Side-chain replacements in a minibinder for the PLC-3 C2 domain

Our target was the C2 domain of 1-phosphatidylinositol 4,5-bisphosphate phosphodiesterase gamma plc-3 from Caenorhabditis elegans.

Target sequence: PTNTEKFATAYPIRLNVQVIGGRHLSRKDKNKGICSPFVEIEIIGMPCDTKVFQTKTIASNGLNPIWNQTFTFEIQCPEVALIRFHVEDGDFVGPKTDPFIGQAVFPVDSIRCGFRSVPLKN

Starting binder: SELEFLKMLIKTMILPAKILKEIGPASPSDAVKMVKKRKKFVKSVEGNPELKDLIKEANKEADEFLKEWEAYIKKNGDKVESDKDLDLHFNVNN

Modelled complex:
Amino acid sequence: PTNTEKFATAYPIRLNVQVIGGRHLSRKDKNKGICSPFVEIEIIGMPCDTKVFQTKTIASNGLNPIWNQTFTFEIQCPEVALIRFHVEDGDFVGPKTDPFIGQAVFPVDSIRCGFRSVPLKN
Amino acid sequence: SELEFLKMLIKTMILPAKILKEIGPASPSDAVKMVKKRKKFVKSVEGNPELKDLIKEANKEADEFLKEWEAYIKKNGDKVESDKDLDLHFNVNN
């Protein structure tokens, strides 16, 4: 009963997300060299909660890029929200190159405080 | 109005389920918990005839998601296909 009551009377949250770094990020076509990654962080939820932030692009470092950038989300209805991490190659390698590196998506209310290392889907 | 807010809330519950279906959840167990929580909410408002079609759609999407991902968890646990060397590190606080 508590989960239904909590959902129906949910309160807003503030979510501070520090995008620290990556490990072994690579282009789909590994023969095209070292990627220059950036991370897009998106809240997908109620229209008032929908927001996207983007890190800077790290030049030519897929092995251990470090961003150390913090973004703050104010989320009115966290119970219906998802957070998506989307990593792309910000370097220009040609008009038909797919810049996608990897992504992961979580329910917002499943994200616990603290450091997290997340394997990405490609 | 309160009715329009409820309509938007239920619509939003449908949209994230579709996104998780398309991308695949990073944590199947957490996604299943979220969908079950949403089903409980929808049940609490199911007596409202003005929400009938949205409730029907929401329940259909939830039931399809749960059938697929509960079966997945039974077979695979929380393990999902990913590049095991491809990681992102972040820190979260309130």

All the structures and binding effects here were computed, and only experiments could confirm them.

We began in the binder's strand with Leu88→Tyr and Asn91→His. Leu88 lay against target Val39, Phe85 and Leu120, and Asn91 paired with the backbone of target Gln18. Applied to the starting baseline, the pair was predicted to be binding-neutral and was set aside. The strand slid, pairing Tyr88 with target Arg116 and His91 with target Asn16. Apparently it could align in more than one way.

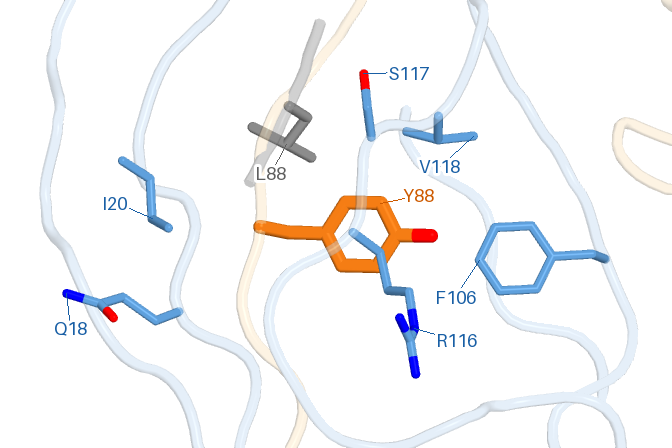
Leu88→Tyr near target Arg116, Ser117 and Val118, with the old binder overlaid on the new pose, the old side chain gray, the new orange and target residues blue. In every panel, a dashed line is a polar contact in that particular model; the text counts only contacts that most of the models share.

Next came Ala31→Leu and Phe41→Gly in the second helix. Ala31 grazed target Pro107, while Phe41 rested on target Phe7. This mutant was dropped, with far worse predicted binding. Leu31 reached Pro107, but Gly41 left Phe7 almost untouched, and the first helix lost contacts with target Leu82. Lost aromatic packing, a flexible glycine or crowding at 31 could each have contributed.

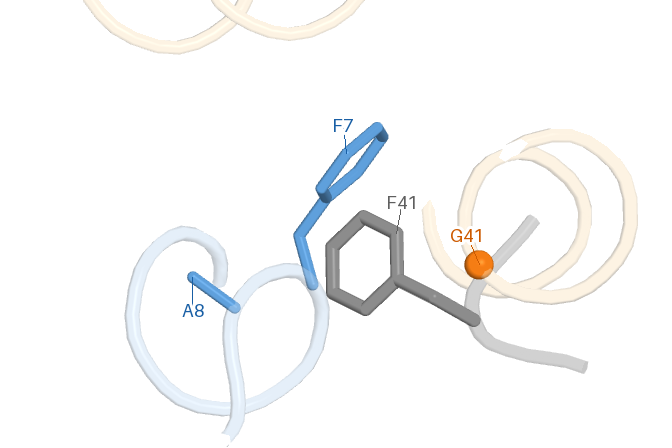
Phe41→Gly beside target Phe7 and Ala8.

We then tried Ile23→Leu and Asn93→His. Ile23, in the first helix, touched target Gln103 and Val105; Asn93, in the strand, hydrogen-bonded to target Asn16. Predicted recognition of the target about equalled the baseline's, so neither was kept. Both new residues retained those partners, suggesting room for similar side chains.

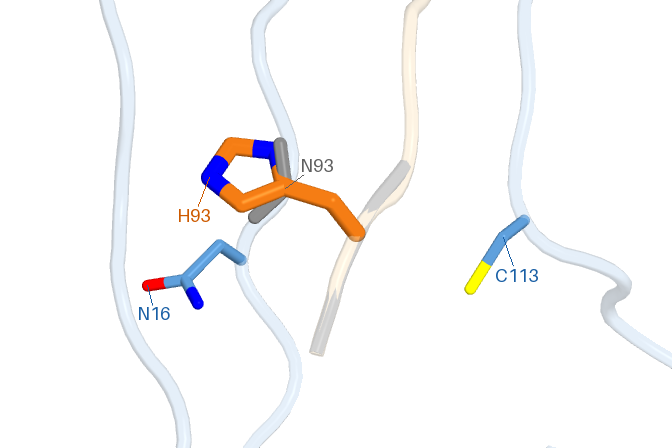
Asn93→His beside target Asn16 and Cys113.

Asp30→Leu and Lys37→Met removed charges from the second helix. Asp30 touched target Ser110, and Lys37 lay on target Phe7 while forming a salt bridge with target Asp109. The binder's modelled hold loosened, and the baseline stayed. Leu30 still met Ser110, but Met37 found no lasting partner. This acidic patch probably wanted a positive charge, which methionine lacked.

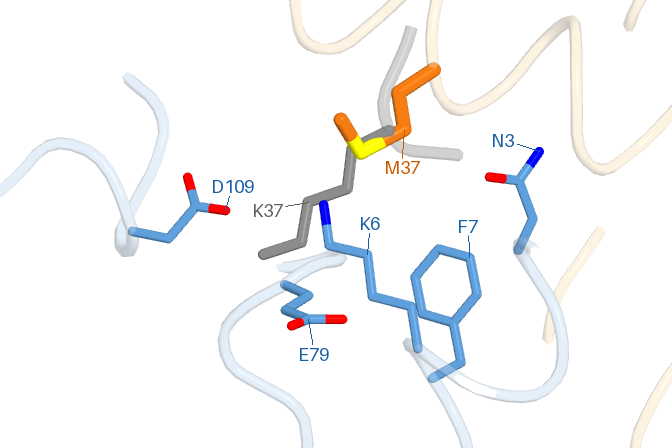
Lys37→Met near target Phe7, Glu79 and Asp109.

In the same helix, Ala31→Gln and Lys40→Glu replaced a residue that brushed target Pro107 and one with no stable target contact. The computed effect was strongly unfavorable, and we discarded both. The complex could not be modelled with confidence, so there were no reliable contacts to explain why.

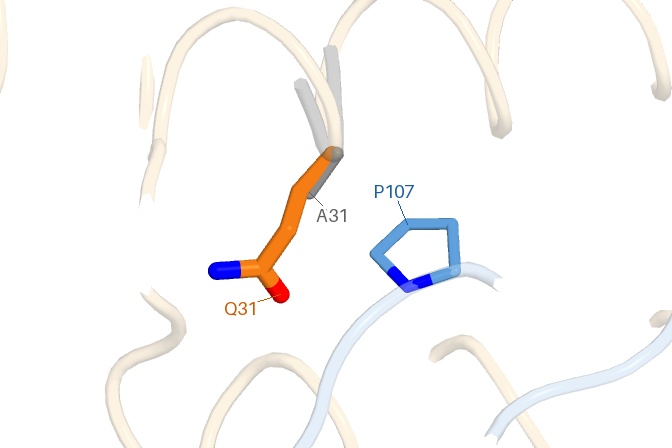
Ala31→Gln near target Pro107.

The next mutant combined Lys40→Trp with His89→Lys. Lys40 had no regular partner, while His89, in the strand, paired with target Ile20 and Gly21 and hydrogen-bonded to target Ser117. If these replacements were made, the prediction said, binding would be greatly improved, and this became the baseline. Trp40 stayed clear of the target. Lys89 paired with target Gln18 and lay on target Phe115, as the strand slipped along by two residues. That put Leu86 and Phe90 into hydrophobic sites around target Phe85, and let binder Ser82 and Lys84 hydrogen-bond to the target backbone. The new alignment may have helped, although a similar slide with Leu88→Tyr and Asn91→His had gained nothing.

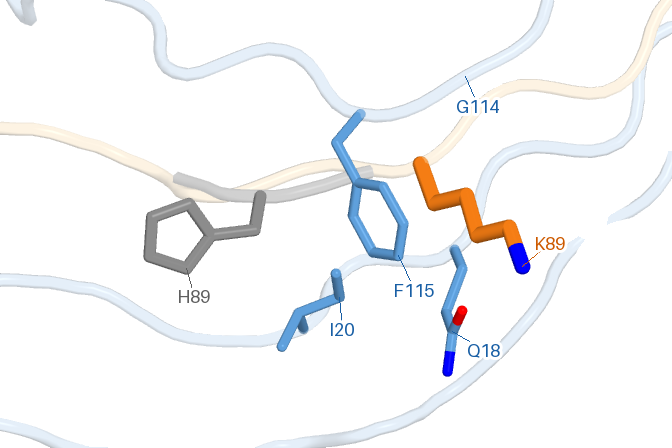
His89→Lys near target Gln18 and Phe115, with the old binder overlaid on the new pose.

We followed with Ile19→Met and Ala31→Glu. Ile19, in the first helix, sat on target Ile44 and Leu82, and Ala31 just reached target Pro107. Applied to the baseline, the pair strongly disfavored predicted binding and was dropped. Met19 added target Arg84 and Val105, and Glu31 pressed on target Phe106 and Pro107, while binder Asp30 lost Pro107. Every enlargement of Ala31 had now accompanied a large loss, hinting at limited space, though none was tested alone.

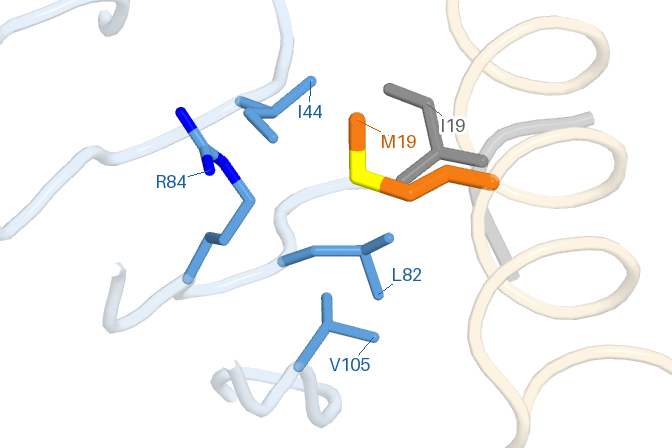
Ile19→Met among target Ile44, Leu82, Arg84 and Val105.

Back in the strand came Phe90→Lys and Asn91→Arg. Phe90 nestled among target Val17, Phe85, Phe106, Ile111 and Arg116, and Asn91 paired with target Asn16. This mutant was rejected, being predicted to bind far worse. The backbone pairing survived, but Lys90 lost Val17 and both phenylalanines. A charged chain was probably a poor filling for that greasy pocket.

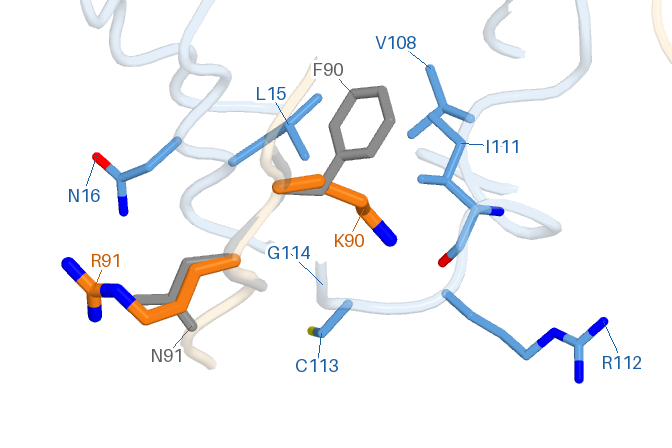
Phe90→Lys and Asn91→Arg near target Leu15, Asn16, Ile111 and Gly114.

Glu2→Lys came with the reversal Lys89→His. Glu2, at the start of the first helix, touched target Thr2, and Lys89 lay on target Phe115. Predicted recognition was poorer than in the baseline, which we retained. Lys2 lost its contact, while His89 kept the shifted pairing and touched target Ile20, Gly114 and Phe115. Lysine was therefore not required for that alignment, and either replacement could have caused the loss.

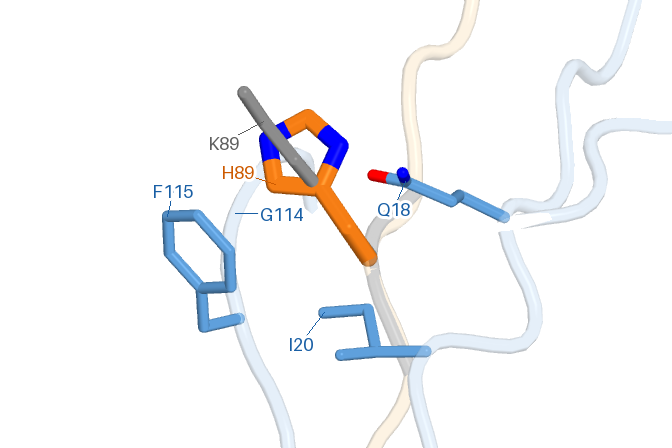
Lys89→His near target Gln18, Ile20, Gly114 and Phe115.

In the first helix we tried Met8→Glu and Leu15→Ile. Met8 covered target Met46 and Pro47, and Leu15 skimmed target Ile44. The modelled hold was essentially unchanged, so neither went forward. Glu8 kept the same neighbors and Ile15 had no persistent contact, as might be expected at a forgiving rim.

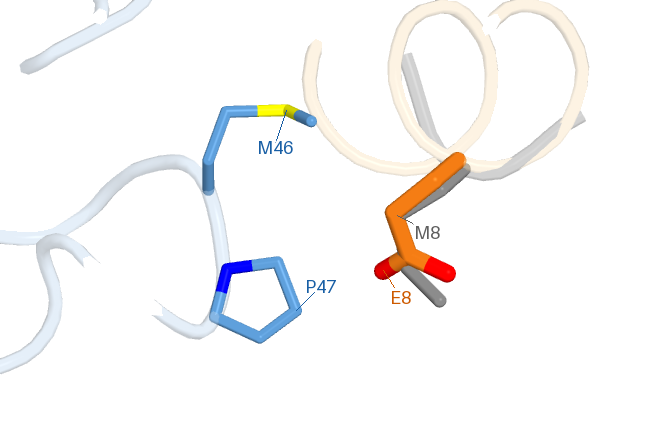
Met8→Glu beside target Met46 and Pro47.

Then came Asp87→Arg and Phe90→Trp in the strand. Asp87 formed a salt bridge with target Arg23 and a hydrogen bond with target Ser117, while Phe90 filled its pocket. The computed effect was unfavorable, and the baseline stood. Arg87 lost both interactions and put a positive charge near Arg23. Trp90 kept the pocket contacts and added a hydrogen bond to the backbone of target Arg112. Charge repulsion was a plausible cause, though the larger ring may also have fitted less well.

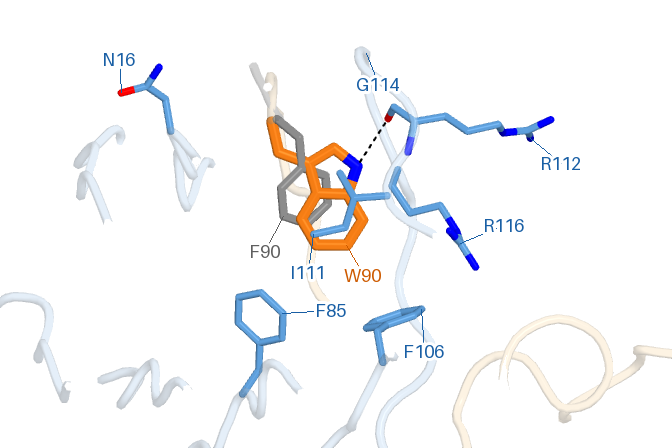
Phe90→Trp among target Phe85, Phe106, Ile111 and Arg112.

Leu86→Tyr and Lys89→Glu also changed the strand. Leu86 sat among target Val39, Trp67, Phe85 and Leu120, and Lys89 met target Gln18 and Phe115. Were these made, binding would be severely compromised according to the prediction, so we left them. The strand slid back to its original alignment, with Tyr86 by target His24 and Ser26, and Glu89 paired with target Ile20 and Gly21. Perhaps tyrosine was too large and polar for leucine's pocket.

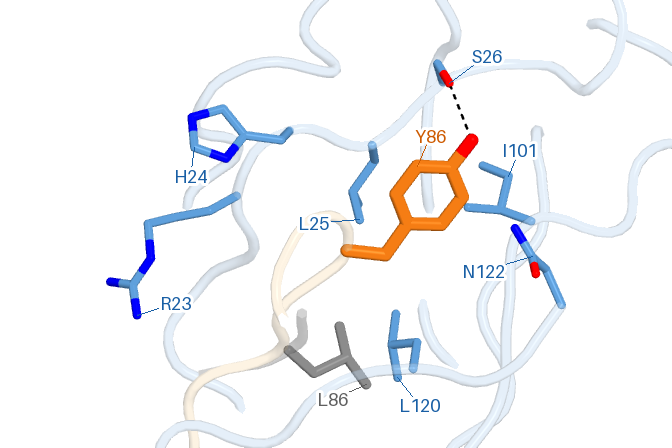
Leu86→Tyr near target His24, Ser26, Ile101 and Leu120, with the old binder overlaid on the new pose.

We next made Asp83→Ala and Asn91→Phe. Asp83, in the loop before the strand, lightly touched target Arg23 and His24, and Asn91 paired with target Asn16. Applied to the baseline, these heavily disfavored computed binding and were discarded. Ala83 lost contact, and Phe91 turned up far away, on target Ile20 and Gly21, paired with target Arg116 and Val118. The added aromatic ring may have favored a poorer strand arrangement.

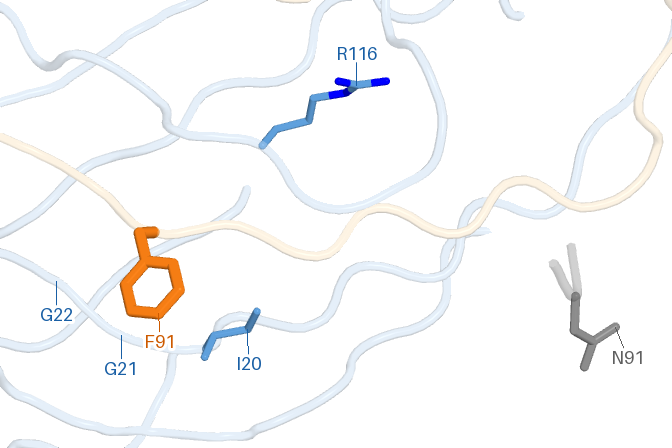
Asn91→Phe near target Ile20, Gly21 and Arg116, with the old binder overlaid on the new pose.

Pro16→Thr and Lys37→Arg changed one position in each helix. Pro16 touched target Leu82, while Lys37 lay on target Phe7 and, in this baseline, formed a salt bridge with target Glu79. This mutant was a keeper, predicted to bind better, and became the baseline. Thr16 retained Leu82, and Arg37 stayed on Phe7 while bridging both Glu79 and target Asp109. Arginine's broad charged head probably suited the acidic pair, though removing a proline may also have steadied the first helix.

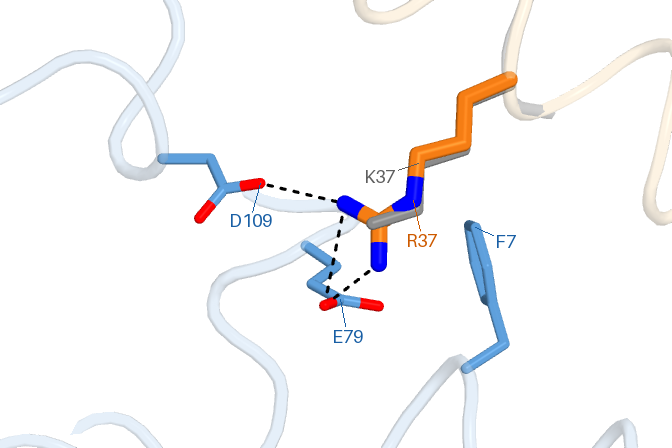
Lys37→Arg with target Phe7, Glu79 and Asp109.

The next replacements were Phe5→Tyr and Leu88→Arg. Phe5, in the first helix, touched target Ala8, Thr9 and Met46; Leu88, in the strand, touched target Val19, Phe85 and Val118. Predicted recognition fell below the baseline's, and neither was adopted. Tyr5 traded Ala8 and Thr9 for target Cys77, and Arg88 lost Val19. Placing a charge in that hydrophobic site was probably costly.

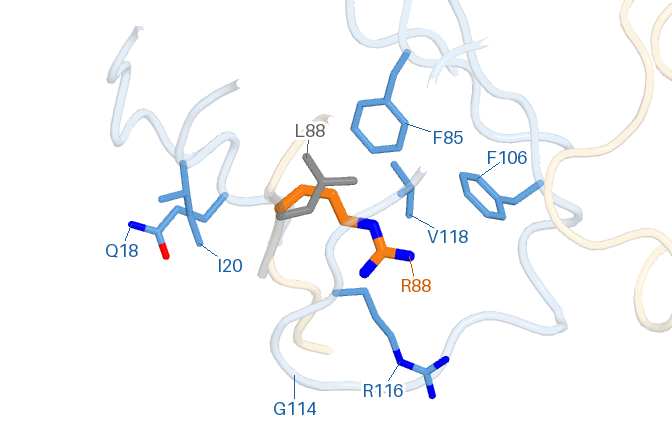
Leu88→Arg near target Phe85, Arg116 and Val118.

We then paired Gly24→Gln with Leu86→Ile. Gly24, in the loop after the first helix, grazed target Val105 and Lys121, and Leu86 occupied the pocket by target Trp67. The modelled hold stayed about the same, as did our baseline. Gln24 hydrogen-bonded to Lys121, while Ile86 kept target Phe85 and Leu120 but lost Val39, Trp67 and Val87. Either both changes mattered little or they cancelled.

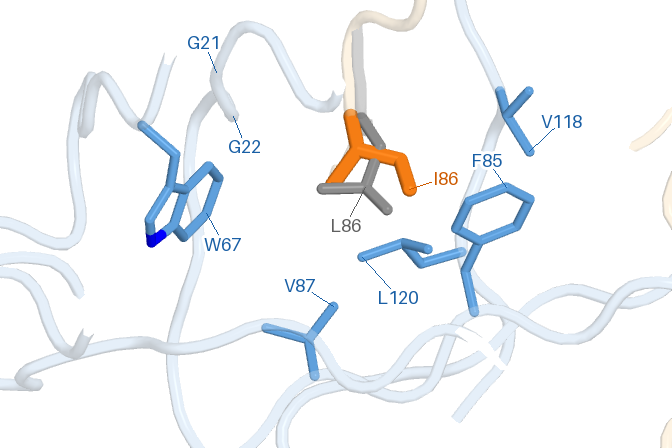
Leu86→Ile near target Trp67, Phe85 and Leu120.

Leu88→Lys and Lys89→Leu swapped neighbors in the strand. Leu88 pointed toward target Val19, Phe85 and Val118, and Lys89 toward target Phe115. The computed effect was unfavorable, and the swap was dropped. Leu89 still met Phe115, but Lys88 lost Val19, just as arginine had. This again suggested that position 88 disliked a positive charge.

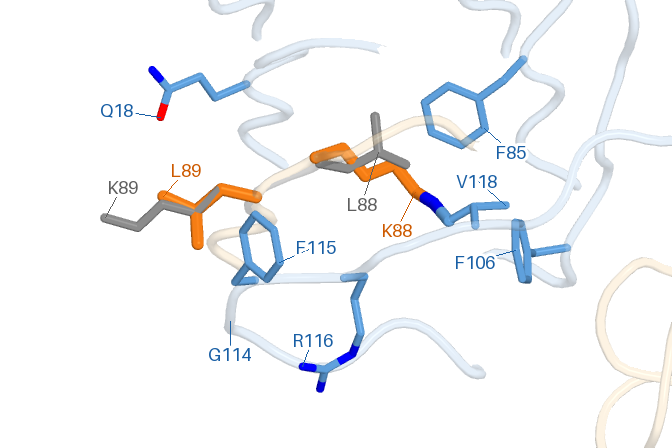
Leu88→Lys and Lys89→Leu near target Phe85, Phe115 and Val118.

With Leu6→Ala and Asp85→Glu, we changed a first-helix residue touching target Thr4 and a strand residue forming a salt bridge with target Arg23. If these were made, predicted binding would be largely untouched, so we kept the baseline. Ala6 hardly reached Thr4, and binder Arg37 lost its bridge to target Asp109, but Glu85 preserved the interactions with Arg23. Either acid seemed to serve there.

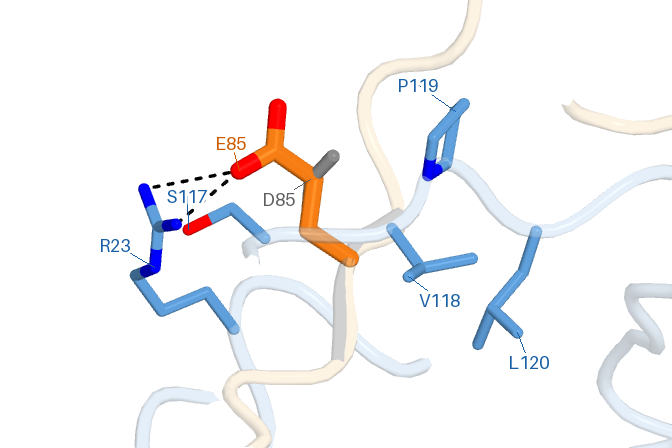
Asp85→Glu beside target Arg23.

Another mutant carried Leu15→Phe and Asp87→Asn. Leu15 now rested on target Ile44, and Asp87 paired with target Ile20 and Gly21 while bridging to target Arg23. Applied to the baseline, the pair was binding-neutral in the prediction and was not retained. Phe15 stayed on Ile44, and Asn87 kept the backbone pairing without the salt bridge. That bridge appeared dispensable, perhaps because binder Asp85 also served Arg23.

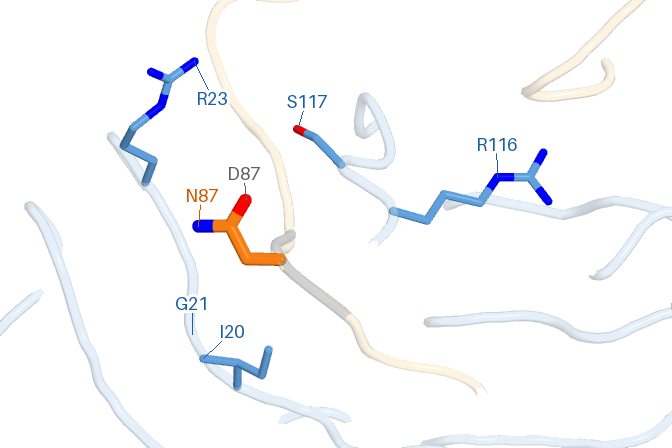
Asp87→Asn near target Ile20, Gly21 and Arg23.

The best design overall carried Pro16→Thr, Lys37→Arg, Lys40→Trp and His89→Lys. It had a confidently modelled interface and was predicted to bind far better than the starting binder.

Final binder: SELEFLKMLIKTMILTAKILKEIGPASPSDAVKMVKRRKWFVKSVEGNPELKDLIKEANKEADEFLKEWEAYIKKNGDKVESDKDLDLKFNVNN

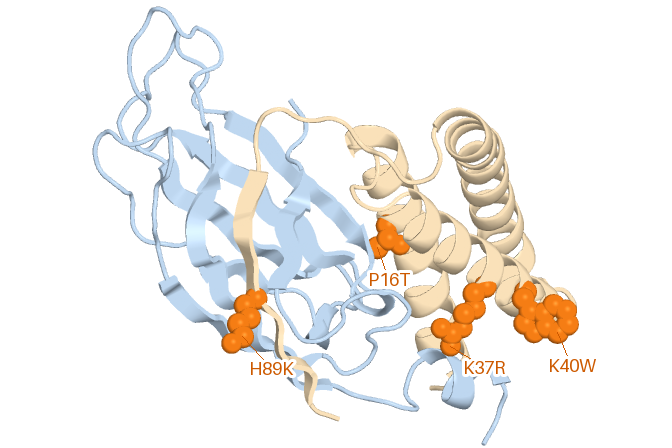
The final complex, with the target pale blue, the binder pale orange and side chains that differ from the start as orange spheres.

So what did this target want? Since replacements came in pairs, the preferences for single positions were inferences. The predictions favored a binder strand paired by its backbone with target Arg14 to Arg23 on one side and Gly114 to Leu120 on the other. Binder Leu86, Leu88 and Phe90 supplied hydrophobic side chains around target Phe85, with isoleucine tolerated at 86. Lysine did best at 89, and an acid at 85 faced target Arg23.

In the binder's helices, the predictions favored arginine at 37 for target Glu79 and Asp109, phenylalanine at 41 against target Phe7, and a small alanine at 31. Largely nonpolar side chains covered target Met46, Val80 and Leu82. Thr16 and Trp40 belonged to the improved mutants, though their own contributions were unresolved. The changes to avoid, on these predictions, were enlarging 31, removing the charge at 37 or the ring at 41, placing positive charges at 87, 88 or 90, and introducing tyrosine at 86 or phenylalanine at 91, both of which came with a displaced strand.